# Mutating a minibinder against uridine diphosphate glucose pyrophosphatase

The target was uridine diphosphate glucose pyrophosphatase isoform X2 from Peromyscus.

Target sequence: MERIEGVTVGLCSRSLYLRPLRLHYRQDGVQKSWDFMKTHDSVTILMFNSSQRSLVLVKQFRPAVYAGEVERLFPGSLAAVDQDQPQKLQPALPGSVGVMVELCAGIVDQPGLSLEEVACKEAWEECGYRLDPADLRQVATYITAACSGLC

Starting binder: EKVLMIVKKHGIGEESLNKLVDGIRDFFDDDDDDLELKLLDISLQQIGNNQYRLTMLFEDKDGDEFKVDATIN

Predicted complex (target, then binder):
Amino acid sequence: MERIEGVTVGLCSRSLYLRPLRLHYRQDGVQKSWDFMKTHDSVTILMFNSSQRSLVLVKQFRPAVYAGEVERLFPGSLAAVDQDQPQKLQPALPGSVGVMVELCAGIVDQPGLSLEEVACKEAWEECGYRLDPADLRQVATYITAACSGLC
Amino acid sequence: EKVLMIVKKHGIGEESLNKLVDGIRDFFDDDDDDLELKLLDISLQQIGNNQYRLTMLFEDKDGDEFKVDATIN
Repeated sequence: MERIEGVTVGLCSRSLYLRPLRLHYRQDGVQKSWDFMKTHDSVTILMFNSSQRSLVLVKQFRPAVYAGEVERLFPGSLAAVDQDQPQKLQPALPGSVGVMVELCAGIVDQPGLSLEEVACKEAWEECGYRLDPADLRQVATYITAACSGLC
Repeated sequence: EKVLMIVKKHGIGEESLNKLVDGIRDFFDDDDDDLELKLLDISLQQIGNNQYRLTMLFEDKDGDEFKVDATIN
């Protein structure tokens, strides 16, 4: 993982990946609304190496984890962001704060690729493993609740 | 090597993570003579917003146990 430097933050006014939405509905006669964030679907690849008795994992810098830790340690730091233009995120933490060790994963954002093809692409790009889509087994599909705010 | 694919869909609605655990358990239970491993236990613990720690405990053919852990984001 490369060093993380020059961290800045700005409002995200247009995104290819995040779409905030508000659902309006009536529940038991009561009018309600709830904000949520529409994001892409994703695939996660569990690669078990039986000879080494281990899982293949990747180190990933997760900007939301980094920013969340800054906000946790210094409440209000993200709330001060009020412009699209990049501003330095103060105080700066070491980049390692946002580095996670996770299963290989990728977002589903390319029309025309099957889920298996996306998984194989990510395994090659992130881990250097060349997999055949026919060798993948889909073991689960689950739906997460849309979250309010950052996911 | 055994390769599984877990699909996470974002949207309105909820589905039990028990299906994820069951699917993984079923995969390791079904038919892999080459692994010579038995899945003794599997758990999924929420450790953050949309973050989960997957833990699996295996037993080899000699009766020795080992554990693997992973984060799912």

Every structure and outcome here was computed, and none was measured.

## Step 1: D26W and T71Y

D26W with T71Y against the starting baseline: predicted binding heavily favored the baseline. Helix residue D26 had only grazed target R137, while T71 on strand 4 had rested on target E102 and shared backbone hydrogen bonding with L103. The variant could not be placed reliably, so neither aromatic could be singled out.

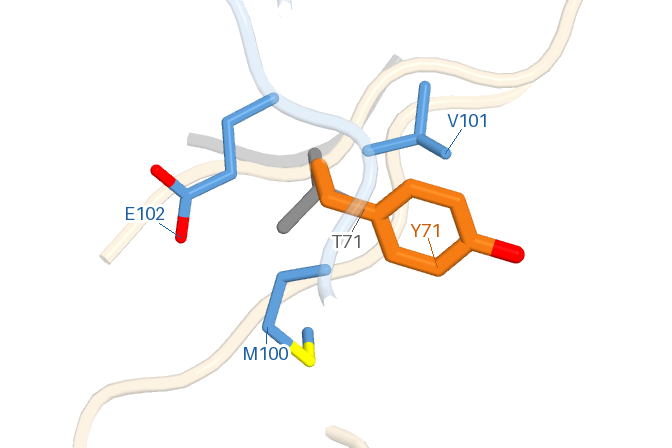
T71Y near target M100, V101 and E102, with the old side chain gray, the new one orange and target residues blue. Only one of the repeated predictions is pictured each time, with dashes for its possible hydrogen bonds; the discussion ignores those that don't recur across predictions.

## Step 2: M5R and L54A

The M5R/L54A variant was predicted to associate far less readily than the baseline. M5 on strand 1 had nestled among target V43, L115, E116, A119 and Q138, whereas L54 on strand 3 only brushed target L46. No convincing complex emerged. Arginine plausibly suited that partly hydrophobic pocket poorly, though L54A might also have loosened the fold.

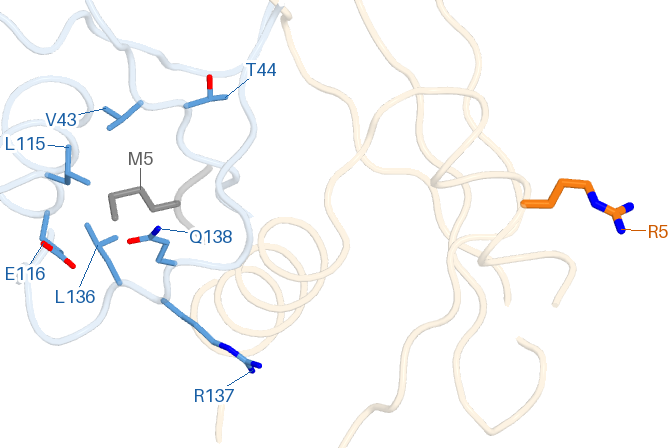
M5R overlaid on the earlier pose, among target V43, L115, E116 and Q138.

## Step 3: L4Q and G23S

Relative to the baseline, L4Q and G23S made a much poorer predicted binder. L4 on strand 1 had lain against target L46 and V139, and helix residue G23 had skimmed that valine. The variant's position was uncertain, but burying an amide between aliphatic side chains could be costly.

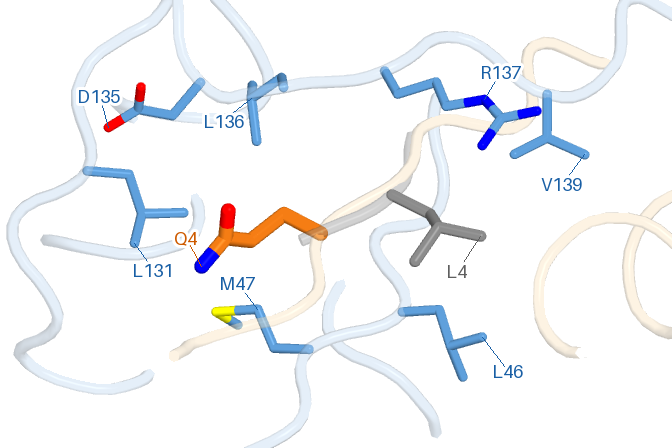
L4Q beside target L46, R137 and V139.

## Step 4: H10N and F27A

With H10N and F27A, computed binding was stronger than the baseline's. On strand 1, H10 had packed against and hydrogen-bonded to target T39; N10 kept a hydrogen bond and also engaged that residue's backbone, as a small amide readily can. In the helix, A27 retained target R137 but gave up V139. The gain could not be apportioned, and both mutations were carried forward.

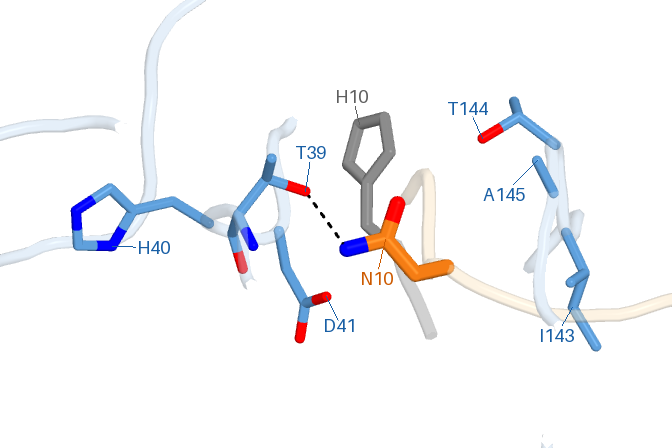
H10N beside target T39, H40 and D41.

## Step 5: F58S and F66Y

Carrying F58S and F66Y, the binder was severely impaired in predicted binding relative to the baseline. Both phenylalanines, on strands 3 and 4, had covered target F48, with F66 also reaching target R53. S58 made no lasting contact, Y66 barely reached the arginine, and binder L37 also left F48. Uncovering that ring may explain the loss.

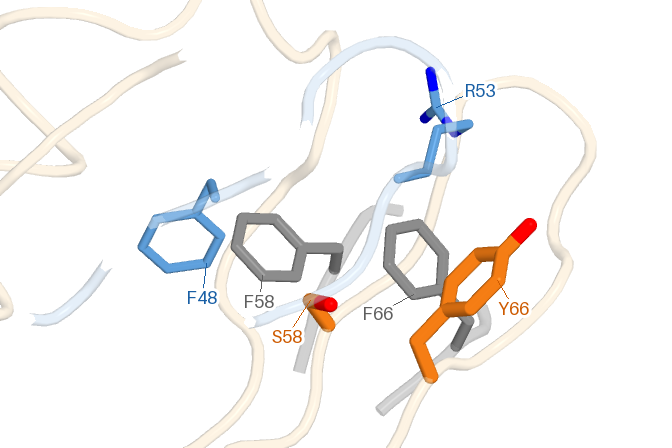
F66Y and F58S near target F48 and R53.

## Step 6: V7T, G11E, A27Y and T71K

V7T, G11E, A27Y and T71K produced a looser modelled binder than the baseline. On strand 1, T7 gained a hydrogen bond to target Q138 but lost packing on L115, and E11 lacked glycine's backbone bond to target A146. Helix residue Y27 added target V139, while K71 on strand 4 preserved threonine's contacts. The strand 1 losses may have outweighed the additions.

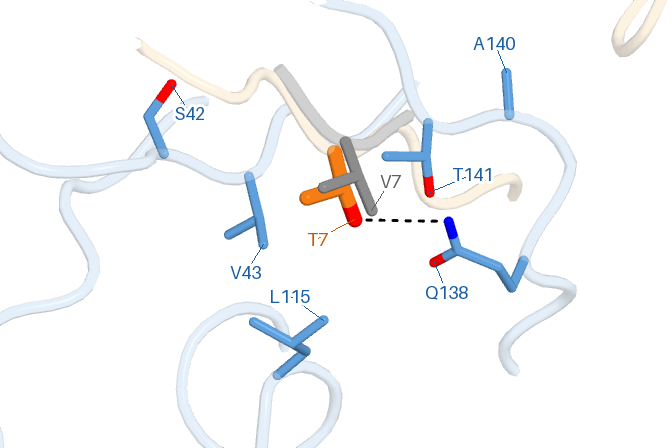
V7T among target L115, Q138 and T141.

## Step 7: A27K and V68I

A27K with V68I against the baseline: a large predicted advantage to the baseline. Helix residue A27 had touched target R137, and V68 on strand 4 had met target L55. Charge repulsion at the first site or crowding at the second was conceivable, but no dependable model of the complex supported either.

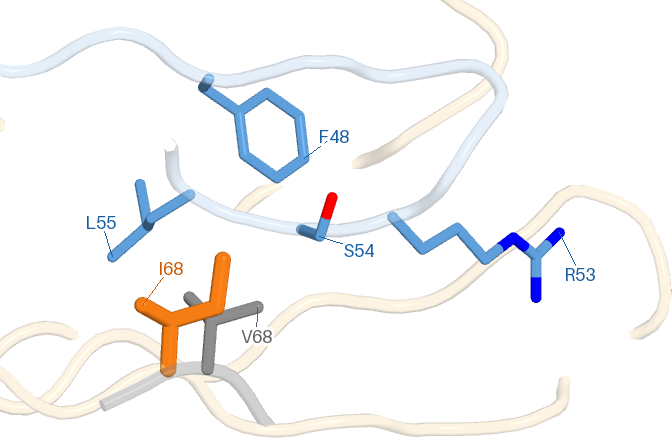
V68I superposed on the earlier pose, near target F48, R53 and L55.

## Step 8: E1M and Q51M

The E1M/Q51M variant was expected to associate more readily than the baseline. At the N terminus, E1 had packed only against target N49; M1 added target M47, F48 and Y129, good partners for a flexible nonpolar chain. Position 51 on strand 3 merely grazed target V65 and M100 before and after. The contacts pointed toward E1M without isolating it, and both mutations joined the baseline.

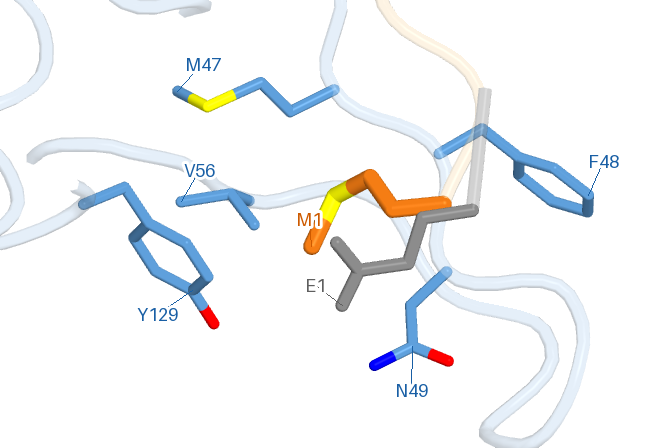
E1M among target M47, F48, N49 and Y129.

## Step 9: E36Q and L37V

E36Q and L37V made a binder predicted to be about equivalent to the baseline. In this binder loop, neither E36 nor Q36 held a steady contact, and V37 kept leucine's packing on target F48 while losing S50. The serine contact therefore seemed dispensable. The baseline stayed unchanged.

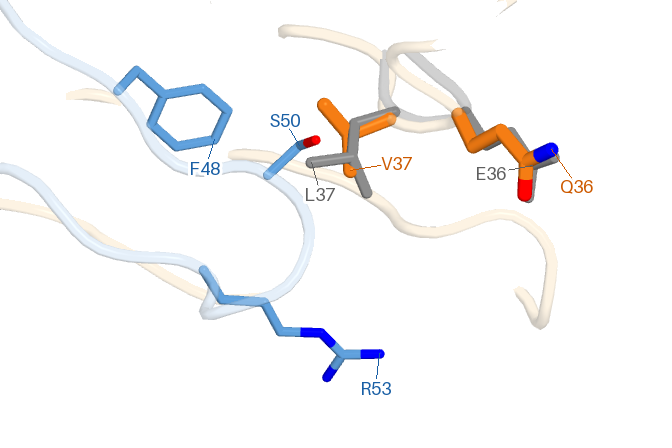
L37V and E36Q near target F48, S50 and R53.

## Step 10: A27F, E36Q, L37V and F66M

For A27F, E36Q, L37V and F66M together, predicted binding was stronger than the baseline's. The restored helix residue F27 lay on target L46 and F48, whereas A27 and the original phenylalanine had faced target R137. Loop residues Q36 and V37 picked up target R53 as M66 on strand 4 largely withdrew from it and left F48. Binder M5 also shifted a backbone bond from target R137 to Q138.

Since the loop pair alone had tied, the gain presumably required A27F, F66M or both, perhaps in concert with that pair. All four were kept.

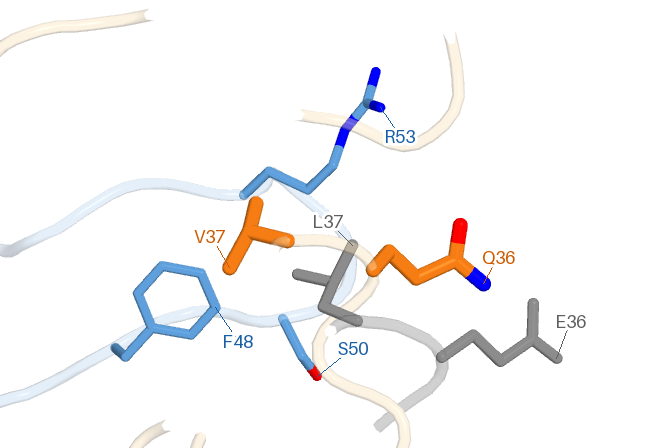
L37V and E36Q alongside target F48, S50 and R53.

## Step 11: L20M and G23W

With L20M and G23W in its helix, the binder fell far below the baseline in predicted binding. M20 lost leucine's contact with target Y142, while W23 spread over target V139, A140 and T141, where glycine had scarcely reached. Binder L17 also left Y142, and binder I6 left target T44. The indole may have made its contacts by displacing better ones.

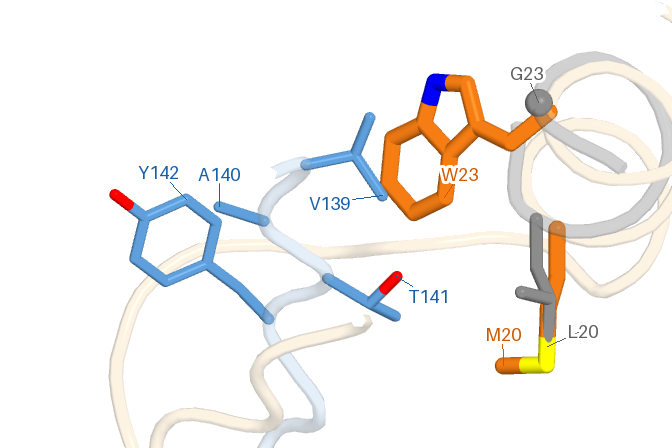
G23W and L20M beside target V139, A140, T141 and Y142.

## Step 12: L20M, L35E, M51L and D60Q

L20M, L35E, M51L and D60Q gave a far looser computed binder than the baseline. The helix again lost target Y142 at positions 17 and 20. Loop residue E35 abandoned target F48, a poor partner for a carboxylate, and L51 on strand 3 lost target V65. Position 60 on that strand remained marginal to target R53. The damage probably reflected lost hydrophobic packing.

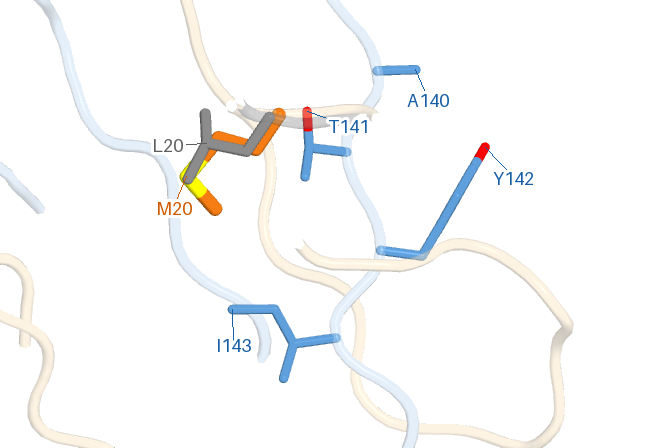
L20M near target A140, T141, Y142 and I143.

## Step 13: L4F, L17F, F27W and L35F

L4F, L17F, F27W and L35F against the baseline: the baseline led by a wide margin in predicted binding. F17 in the helix and F35 in the loop kept their respective target partners, Y142 and F48. F4 on strand 1 traded packing on target Q138 and A140 for L46, while helix residue W27 turned from target L46 and F48 to R137. Binder F28 also lost L46, suggesting that extra bulk disturbed the helix's seating.

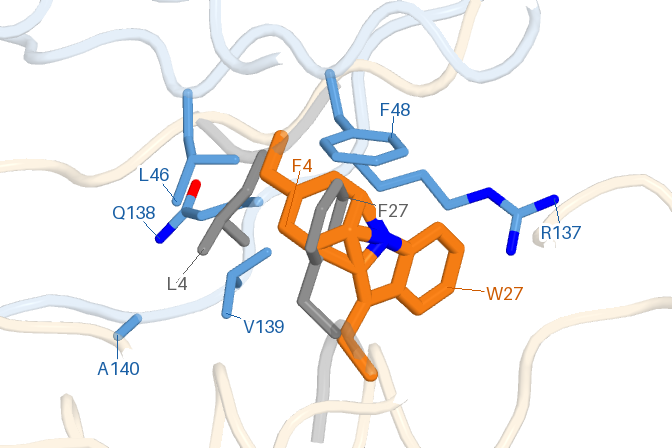
L4F and F27W among target L46, F48, R137 and V139.

## Step 14: M5T, I6N, K8N and G23D

The variant with M5T, I6N, K8N and G23D was modelled as associating much less readily than the baseline. Along strand 1, T5 left methionine's pocket for target I45 and L136, N6 lost packing on target T44, and N8 lost target Y142 and T144. Helix residue D23 gained target V139. Backbone pairing persisted, partly shifted, but apparently could not compensate for the lost side-chain packing.

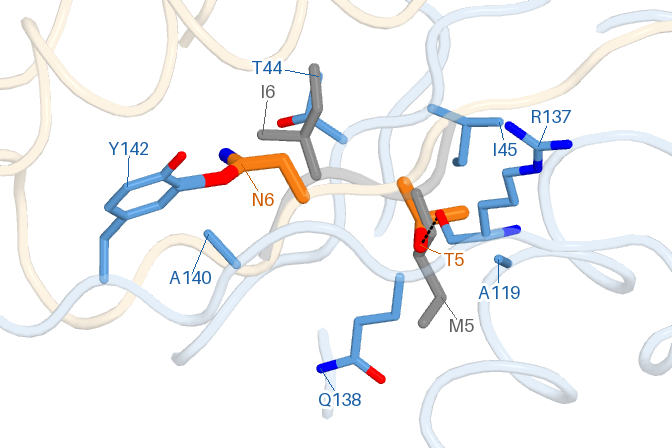
M5T and I6N near target T44, I45, A119 and Y142.

## Step 15: K8R, L17I, F28L and V37N

Relative to the baseline, K8R, L17I, F28L and V37N made a poorer predicted binder. R8 on strand 1 added a hydrogen bond to target S42, and loop residue N37 formed one to target R53 while leaving F48. In the helix, I17 lost target Y142 and L28 lost target L46. The polar gains seemingly did not repay the hydrophobic losses.

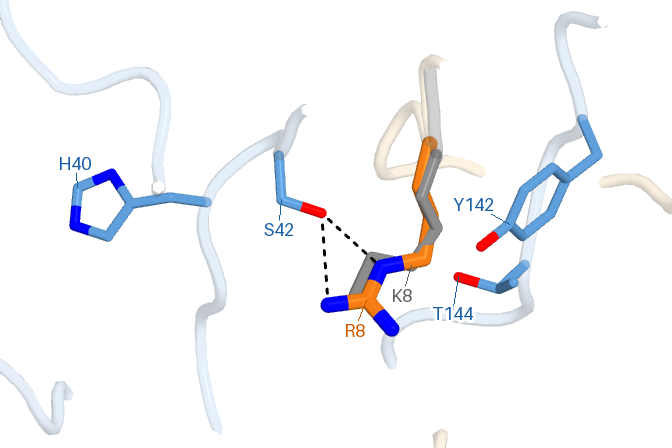
K8R beside target H40, S42, Y142 and T144.

## Step 16: M1G and K8R

With M1G and K8R, computed binding was weaker than the baseline's. R8 again kept lysine's contacts and added the bond to target S42, but terminal G1 surrendered methionine's packing on target M47, F48, N49 and Y129. That was the likelier cause, although K8R was never tested alone.

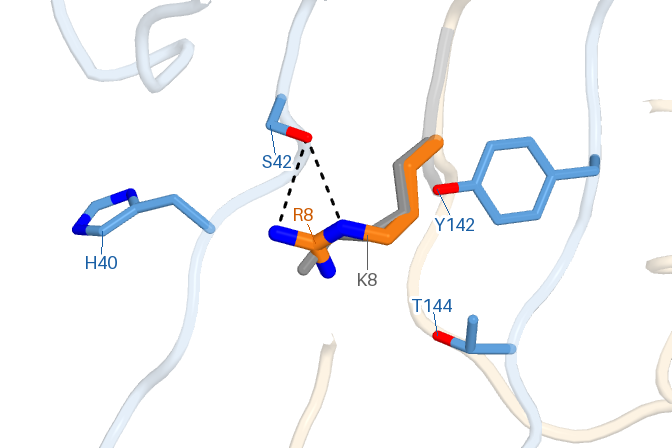
K8R among target H40, S42, Y142 and T144.

## Step 17: I6F and K19G

Carrying I6F and K19G, the binder was impaired in predicted binding compared with the baseline. F6 on strand 1 retained target T44 and Y142 and added A140; helix position 19 lost only a glancing contact with target T141. These contacts did not explain the result. Glycine may have destabilized the helix, and binder K61 also approached the like-charged target R53.

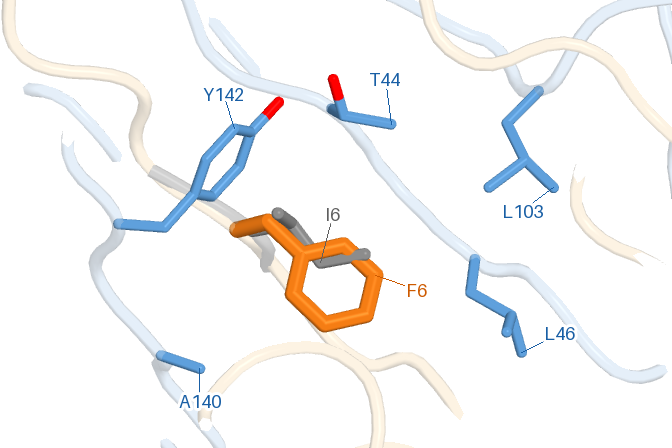
I6F among target T44, A140 and Y142.

## The resulting design

The best design came from step 10 and was predicted to bind far better than the start, with a confidently modelled interface. It carried E1M, H10N, E36Q, L37V, Q51M and F66M, with position 27 back at phenylalanine.

Final binder: MKVLMIVKKNGIGEESLNKLVDGIRDFFDDDDDDLQVKLLDISLQQIGNNMYRLTMLFEDKDGDEMKVDATIN

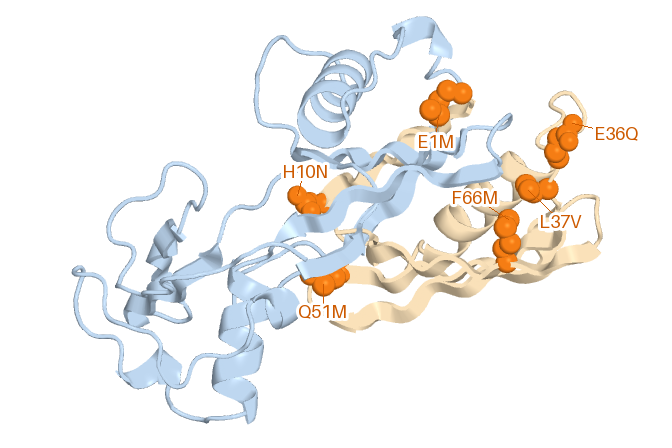
The whole final complex, with the target pale blue, the binder pale orange and side chains differing from the start as orange spheres.

## What this target wants from a binder

The predictions favored a first strand paired through its backbone with two target segments, S42 to F48 and Q138 to T144. Its side chains were best nonpolar from V3 to V7, with M5 reaching toward target V43, L115 and A119. At one end, the preferred designs had methionine at position 1 against target M47 and Y129; at the other, asparagine at 10 hydrogen-bonded to the target's T39 to D41 loop.

Around that strand, the models favored leucines at binder positions 17 and 20 on target Y142, phenylalanines at 27 and 28 on target L46 and F48, and aliphatic residues at 35 and 37 also covering F48. Strand 4 added backbone pairing with target V101 and L103.

The predictions disfavored polar replacements in the hydrophobic stretch of strand 1, extra bulk at positions 4, 23 and 27, and hydrogen bonds bought at the cost of packing on target F48 or Y142. Because every step combined mutations, these single-position preferences remain inferences.